The hard part of this site is that it is mostly grease. A binder has to cover one face of a helix lined with aromatic and branched side chains, plus a methionine on a neighboring loop, and that takes close-fitting nonpolar surface. Basic side chains at the rim add a second demand: the binder's charges have to suit them. The target is a bacterial rhodanese domain-containing protein, and the binder is an 82-residue minibinder with three helices. Every structure and outcome here is computed; nothing was measured.

Each step edits the best design so far, and its edits are kept only if the result ranks better.

Target sequence: MQAPPVHQRDFIMVFRNILPLVMNLESISTEELNGILAQENVHVFDMNDSSRWQQTHIPGAQNLDPNSISESDLNADKNSTLVFYCSNPMCRKAPNAAKKVKGMGFNDVRVLSAGITGWMSDGYEVEAA
Starting binder: QYYSPYQFRYYIRLLYYYRRSDRRRYVRVYNAFLRFLIGLDADGDDDDDDDDDLDEEEMRDLNEEVDRLIRIAYRYYYRLLR

Co-folded model of the target and the binder:
């Protein structure tokens, strides 16, 4: 007996955080991030290139080069919530950065897999530089 | 659009086949499987030419990701079918 097919939407709901999931990293949804974005202990880092960040980014997000992140660039204590994002769920820049930063000893590092594309698609506010 | 168990087995079979025989195809199949799981069109992978050779540490990390993906995908697919 053949198993019944599974609708694509069901997979999107389950695997929308696929990269953090397979990389053993914590994730955060657009709704959750929007709810905590104004807190002073929340730092959001945009891993997209500078021109994309200048055009649009999550409010307050700092643009960092994913290839040269240092602890001082983060300007946050080890118990702050650090959120990394790039463009979409297949972009590896943000989870790679999160992995490096966890290795520096930060205790609350999360990836927004939806990226700036998902943030805008969910209708949340953006900034430009 | 619907996914069947045959599509899952096909991707997993290809991953195991290329893991030791063809690193470039292994990476392409992995990325295609990821896109399949999250509902993106496989034809939308552009052309980031995967001409970078992975070193041995990168291959170990990739193999761990792939093994984790296979366990997670099987678990969720099986659960959704029940």
């Amino acid at each position: 007996m053949q198993a019944p097919p599974v609708h694509q939407r069901d997979f999107i709901m389950v695997f929308r955080n696929i990269l953090p999931l397979v990389m053993n990293l914590e994730s955060i949804s657009t709704e959750e991030l929007n709810g905590i974005l104004a807190q002073e202990n929340v730092h959001v880092f945009d891993m997209n290139d500078s021109s994309r960040w200048q055009q649009t980014h999550i409010p307050g997000a700092q643009n960092l080069d994913p290839n040269s992140i240092s602890e001082s660039d983060l300007n946050a204590d080890k118990n702050s919530t650090l959120v990394f994002y790039c463009s979409n769920p297949m972009c590896r820049k943000a989870p790679n950065a999160a992995k490096k930063v966890k290795g520096m000893g930060f205790n609350d590092v999360r990836v927004l897999s939806a990226g700036i594309t998902g943030w805008m698609s969910d209708g949340y506010e953006v900034e430009a530089a | 659009q619907y996914y069947s168990p045959y599509q899952f087995r096909y991707y997993i079979r290809l991953l195991y086949y290329y893991r030791r025989s063809d690193r470039r195809r292994y990476v392409r199949v992995y990325n295609a499987f990821l896109r399949f799981l999250i509902g993106l069109d496989a034809d939308g992978d552009d052309d980031d030419d995967d001409d970078d050779d992975l070193d041995e540490e990168e291959m170990r990390d990739l193999n761990e990701e792939v093994d984790r993906l296979i366990r997670i995908a099987y678990r969720y697919y099986y659960r959704l079918l029940r």

At the start, the binder's helices 2 and 3 do most of the work. Leu34, Leu37 and Ile38 on helix 2 and Leu69, Ile72 and Tyr76 on helix 3 cover the target's helix from Phe11 to Val22. Binder Glu65 and Asp61 form salt bridges with target Arg92 and Lys99.

### Step 1: P5I and I38V

The edits are P5I in a binder loop and I38V on helix 2. The result ranks about the same, so neither is kept. Ile38 packs against the target's Phe15, Ile18 and Met90; Val38 keeps the first two and loses Met90. Ile5 only grazes target Ala3. Valine is slightly smaller but still nonpolar, which probably explains why so little changes.

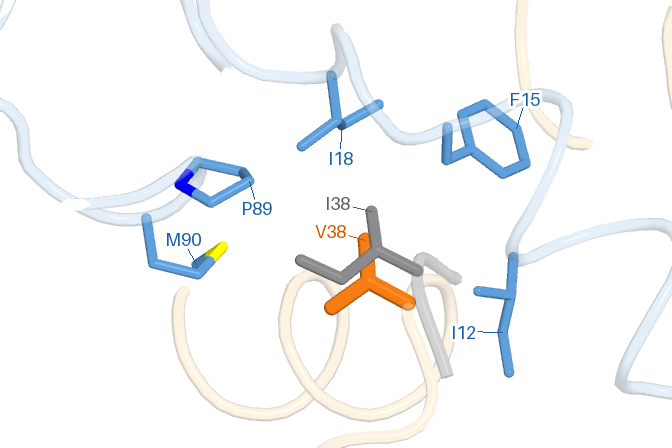
I38V in close-up, with the old side chain gray, the new one orange and target residues including Phe15, Ile18 and Met90 blue. Only one of the repeated predictions is pictured each time, with dashes for its possible hydrogen bonds; the description keeps to bonds found in a majority of the models.

### Step 2: L37V, E65T and A73K

L37V sits on helix 2, E65T and A73K on helix 3. Together they make the design much less likely to bind, by the model. Leu37 had packed on target Phe11 and Phe15, and Glu65 had paired with Arg92. With the edits, the model no longer settles on a placement, so there are no new contacts to compare. Lysine's charge at 73, next to target Phe15, may contribute, but the edits can't be separated.

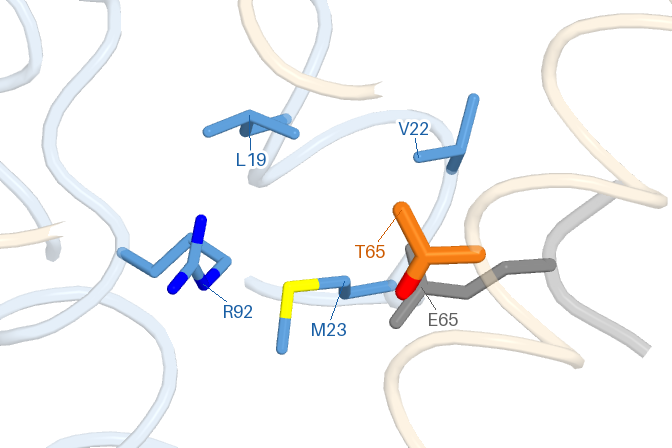
E65T in close-up, with target Leu19, Val22, Met23 and Arg92.

### Step 3: L37E, L69M and L81I

This step combines L37E on helix 2 with L69M and L81I on helix 3, and it ranks worse. Met69 keeps Leu69's packing on target Ile18 and Val22, and position 81 has no steady contact before or after. Glu37, though, loses Phe11 and Phe15, and the whole pose shifts. A likely reason is that a negative charge is a poor replacement for leucine between two phenylalanines.

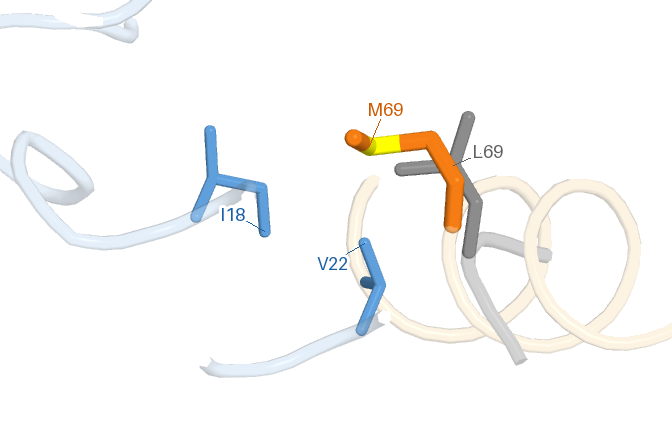
L69M in close-up, with target Ile18 and Val22.

### Step 4: Y30S and L81F

With Y30S on helix 2 and L81F near the end of helix 3, the design is less likely to bind, by the model. Tyr30 had only brushed target Val22 and Arg92, and Ser30 touches nothing steadily. Phe81 doesn't reach the target either. Nearby leucines even pick up contacts with target Leu19 and Gln8, so the contacts don't explain the drop.

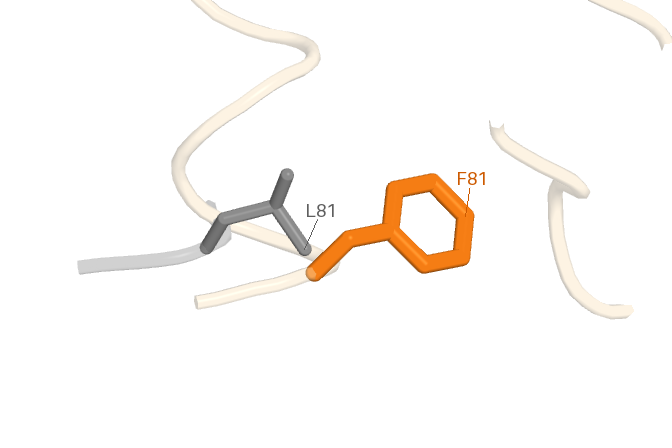
L81F in close-up, with the old binder laid onto the new pose and no target residue close enough to draw.

### Step 5: L69Y and Y76F

Both edits, L69Y and Y76F, are on helix 3, and the pair ranks far worse. Leu69 had packed on target Ile18 and Val22, Tyr76 on Val14 and Phe15. The edited design has no placement the model trusts. Tyrosine is much bulkier than leucine and may not fit at 69, though this step can't clear Y76F.

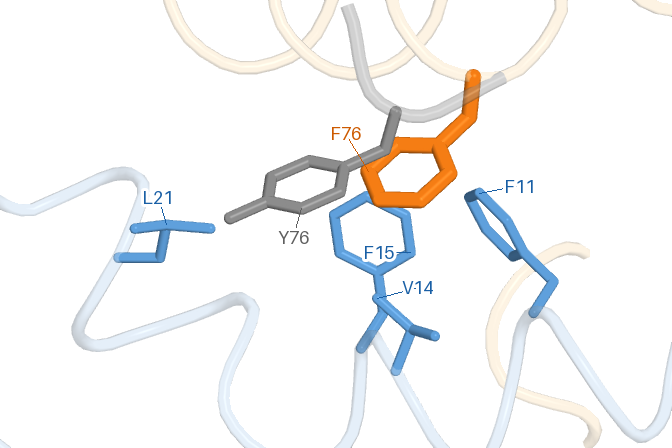
Y76F in close-up, with target Phe11, Val14, Phe15 and Leu21.

### Step 6: L37R and I72V

L37R on helix 2 and I72V on helix 3 leave the design much less likely to bind, by the model. Before the edits, Leu37 covers target Phe11 and Phe15 while Ile72 packs on Leu21. Afterwards the predicted pose is too uncertain to read. Arginine's positive charge in a greasy spot is the likelier problem, since I72V is a mild change, but that is only an inference.

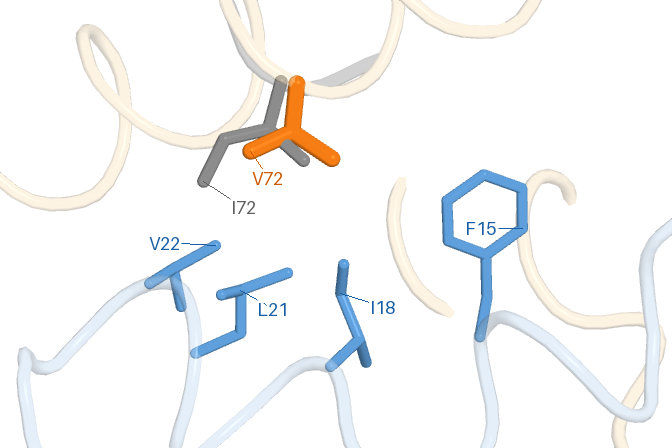
I72V in close-up, with target Phe15, Ile18, Leu21 and Val22.

### Step 7: Y3R and E65Q

Y3R is in the N-terminal loop and E65Q on helix 3. The outcome is level with the best design so far, which stays unchanged. Arg3 still packs on target Phe11 but leaves Gln8. Gln65 is uncharged, so the salt bridge to Arg92 goes, while the packing on Val22 and Met23 remains. Glutamine is close to glutamate in size, which may be why that packing survives.

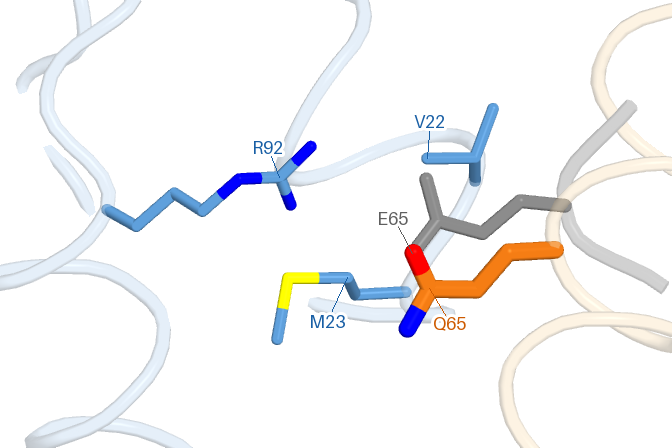
E65Q in close-up, with target Val22, Met23 and Arg92.

### Step 8: Y2L, L34I and L69I

Here Y2L in the loop joins L34I on helix 2 and L69I on helix 3, and the design ranks worse. Ile69 keeps both of its target contacts, Ile18 and Val22. Ile34 holds Met90 but loses Ile18, and the pose shifts enough that binder Ile38 swaps Phe15 for Pro89. A new hydrogen bond from Tyr30 to Arg92 doesn't make up for it. Isoleucine matches leucine in size but branches differently, so it may fit less well here.

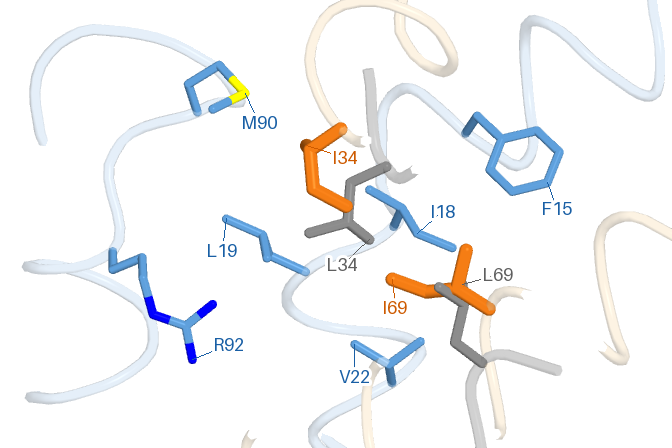
L34I and L69I in close-up, with target residues including Ile18, Val22 and Met90.

### Step 9: Y2H, Y76R and L80K

Y2H is in the loop; Y76R and L80K are on helix 3. The design is about as likely to bind as before, by the model, and the edits are dropped. Arg76 still packs on target Val14 but gives up Phe15, and Lys80 loses Val6 and Phe11 entirely. This end of the site seems to tolerate charge, perhaps because the long side chain of Arg76 still offers some nonpolar surface.

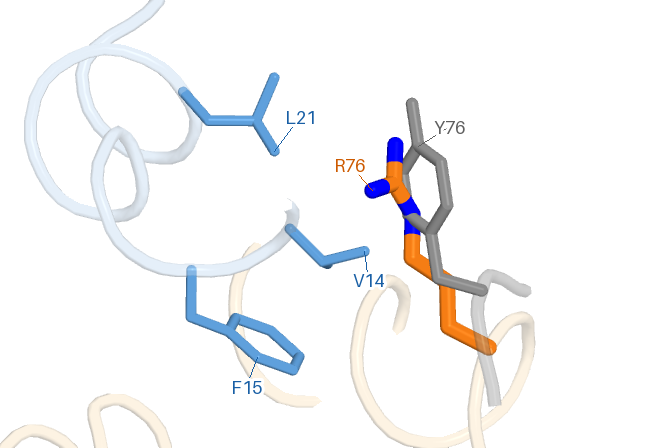
Y76R in close-up, with target Val14, Phe15 and Leu21.

### Step 10: Y30F, L34F and R68A

With Y30F and L34F on helix 2 and R68A on helix 3, the design ranks far worse. Arg68's side chain had hydrogen-bonded to the backbone of target Val22, and Leu34 had packed on Ile18 and Met90. No reliable pose comes back. Alanine cannot make Arg68's side-chain hydrogen bond, a plausible part of the loss, but the two new phenylalanines are just as open to blame.

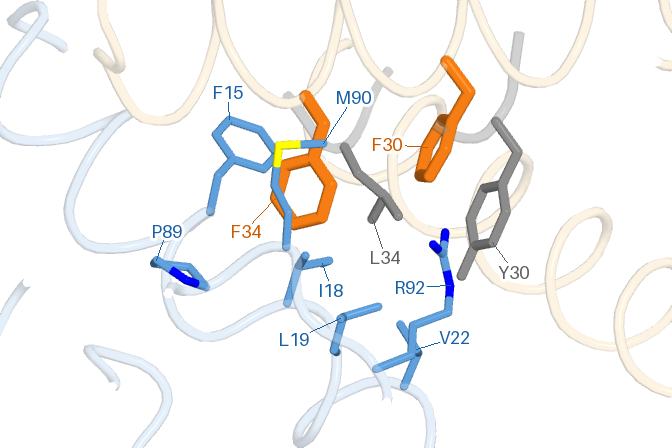
L34F and Y30F in close-up, with target residues including Ile18, Val22, Met90 and Arg92.

### Step 11: F8L, I38A and E65R

F8L on helix 1, I38A on helix 2 and E65R on helix 3 make the design less likely to bind, by the model. Leu8 loses target Phe11, and Ala38 keeps Met90 but not Phe15 or Ile18. Arg65 still packs on Val22 and Met23, yet now sits near target Lys99. Two positive charges close together should repel, which may add to the lost packing.

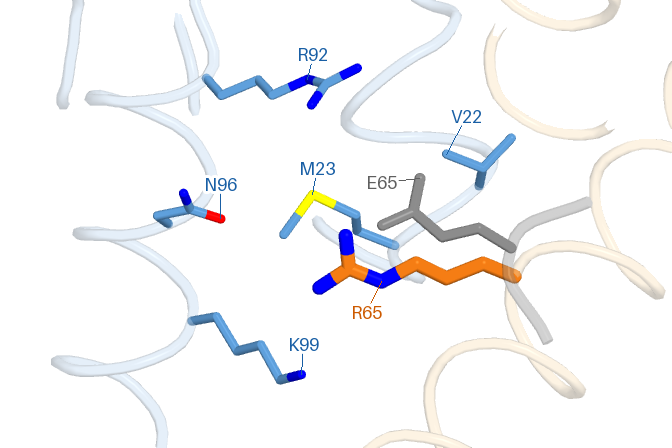
E65R in close-up, with target residues including Val22, Met23, Arg92 and Lys99.

### Step 12: F8Q and A73V

F8Q on helix 1 and A73V on helix 3 together rank better, and both carry forward. Gln8 only grazes target Phe11, where Phe8 had packed. Val73 now packs on Phe15, which Ala73 had merely brushed. Valine has more nonpolar surface than alanine, so A73V may be the helpful half, but no step tests it alone.

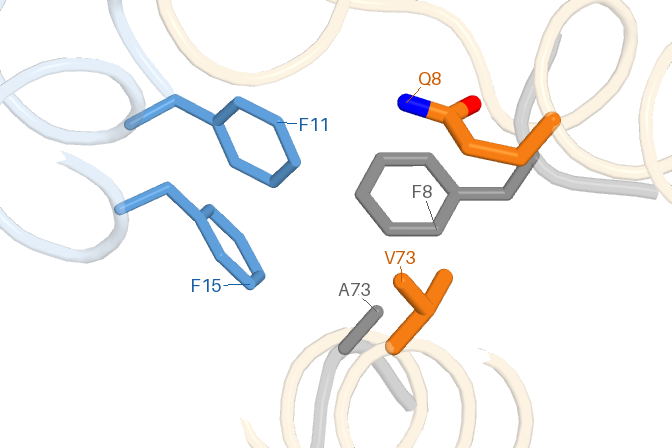
F8Q and A73V in close-up, with target Phe11 and Phe15.

### Step 13: Q1H, L37F and L80I

Q1H in the loop, L37F on helix 2 and L80I on helix 3 bring no real change in rank, so the best design so far stands. The pose shifts: Phe37 packs on target Phe15 and Ile18 instead of Phe11 and Phe15, and its backbone hydrogen-bonds to the backbone of Phe15. Ile80 keeps Val6 and gains Phe11, while binder Tyr3 loses its contacts. Phenylalanine is large and nonpolar like leucine, which probably helps it pass at 37.

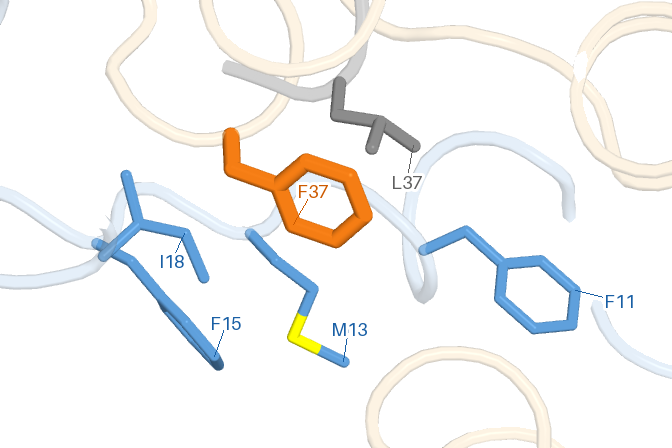
L37F in close-up, with target Phe11, Met13, Phe15 and Ile18.

### Step 14: R35V and L81H

R35V on helix 2 and L81H on helix 3 leave the design about as likely to bind, by the model, and neither is kept. Val35 packs on target Met90 just as Arg35 did, and His81 gives up only a faint touch on Ala3. Nonpolar valine is a natural partner for methionine, so the even result is unsurprising.

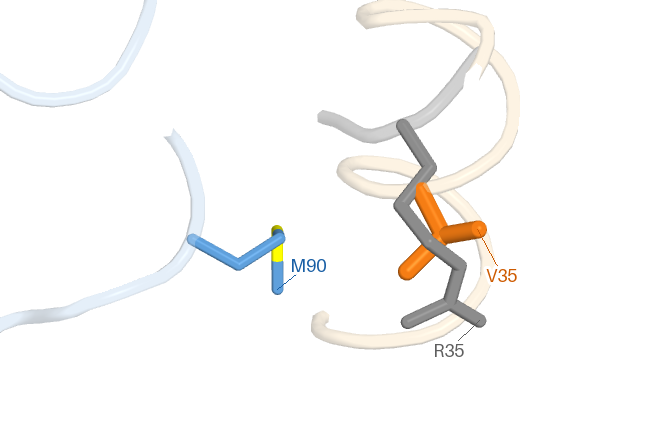
R35V in close-up, with target Met90.

### Step 15: E65D, Y77V and L80Y

All three edits, E65D, Y77V and L80Y, are on helix 3, and the result ranks far worse. Val77 still packs on target Phe11 and Tyr80 on Val6. Asp65 keeps Met23 but loses Val22 and the salt bridge to Arg92. Aspartate carries the same charge as glutamate on a shorter side chain, so it may simply fall short.

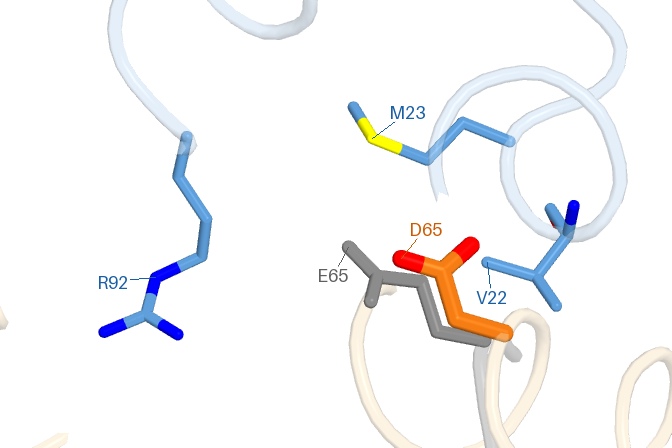
E65D in close-up, with target Val22, Met23 and Arg92.

### Step 16: L37Y, I38Q and L81M

L37Y and I38Q are neighbors on helix 2, and L81M is on helix 3. This design is much less likely to bind, by the model. Leu37 and Ile38 had jointly covered target Phe11, Phe15, Ile18 and Met90; with the edits, the placement becomes unreliable. Polar glutamine is a poor match for that surface, which may explain part of the fall.

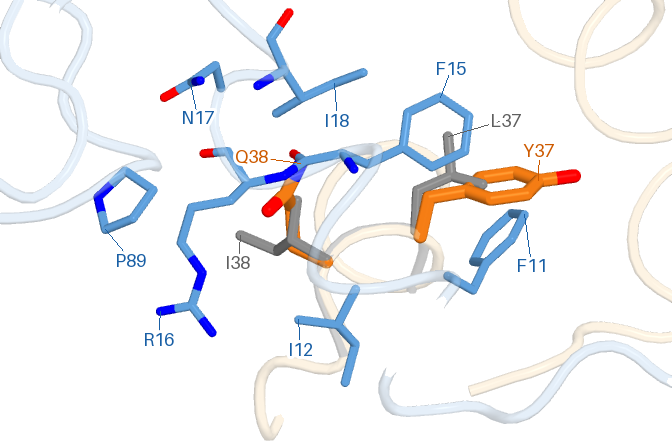
I38Q and L37Y in close-up, laid onto the earlier design's pose, with target residues including Phe11, Phe15 and Ile18.

### Step 17: S4I, D49E and R82Q

S4I, D49E and R82Q are all in loops, and together they rank better, so all three carry forward. None touches the target steadily, before or after. Elsewhere, binder Ile38 gains target Pro89 and Ile72 gains Ile18, while Tyr2 and Tyr3 lose contacts with Pro5, Gln8 and Phe11. The contacts don't show why this helps or which edit matters.

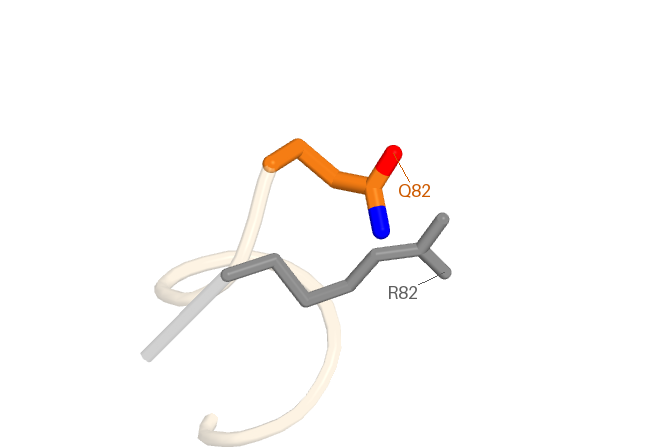
R82Q in close-up, with the old binder laid onto the new pose and no target residue close enough to draw.

### Step 18: L34V, E65Q and L69I

L34V on helix 2, with E65Q and L69I on helix 3, ranks worse and is dropped. Val34 trades target Ile18 for Leu19 while keeping Met90. Gln65 loses the salt bridge to Arg92 but keeps its packing, and Ile69 keeps both contacts. Valine is smaller than leucine and may cover less of the site.

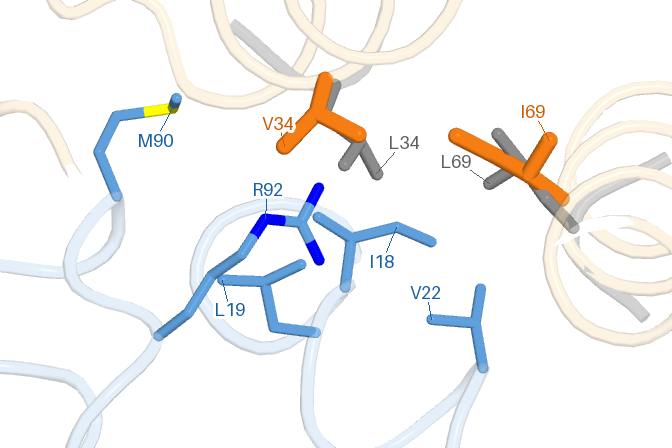
L34V and L69I in close-up, with target residues including Ile18, Leu19, Val22 and Met90.

### The final design

The overall best is the design from step 17, carrying S4I, F8Q, D49E, A73V and R82Q. It is much more likely to bind than the starting design, by the model, and its predicted interface is confident.

Final binder: QYYIPYQQRYYIRLLYYYRRSDRRRYVRVYNAFLRFLIGLDADGDDDDEDDDDLDEEEMRDLNEEVDRLIRIVYRYYYRLLQ

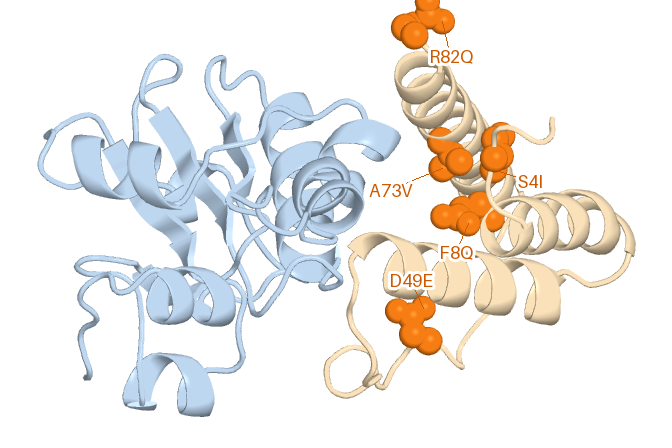
The whole final complex, with the target pale blue, the binder pale orange and the side chains that differ from the start shown as orange spheres.

### What this target wants from a binder

The predictions favor a nonpolar core from helices 2 and 3. Position 37 wants a large, greasy side chain: leucine stays, phenylalanine ranks level, and the steps with glutamate, arginine, valine or tyrosine all fall. Position 38 accepts isoleucine or valine, while the steps with alanine or glutamine do worse. At 34 and 69, no replacement for leucine holds its rank, even where contacts survive. Valine at 73 looks useful against target Phe15.

At the rim, keep glutamate at 65, facing target Arg92. Glutamine is level once and worse once, in different company, while the steps with threonine, arginine or aspartate all lose. Arg68 is worth keeping for its hydrogen bond to the backbone of target Val22, though its one test was bundled.

Positions 35 and 76 look more forgiving: valine at 35 and arginine at 76 each sit in steps that rank level. Avoid charge at 37, and avoid positive charge at 65 near target Lys99. Nearly all these edits came in groups, so treat each position's lesson as a lead to test singly.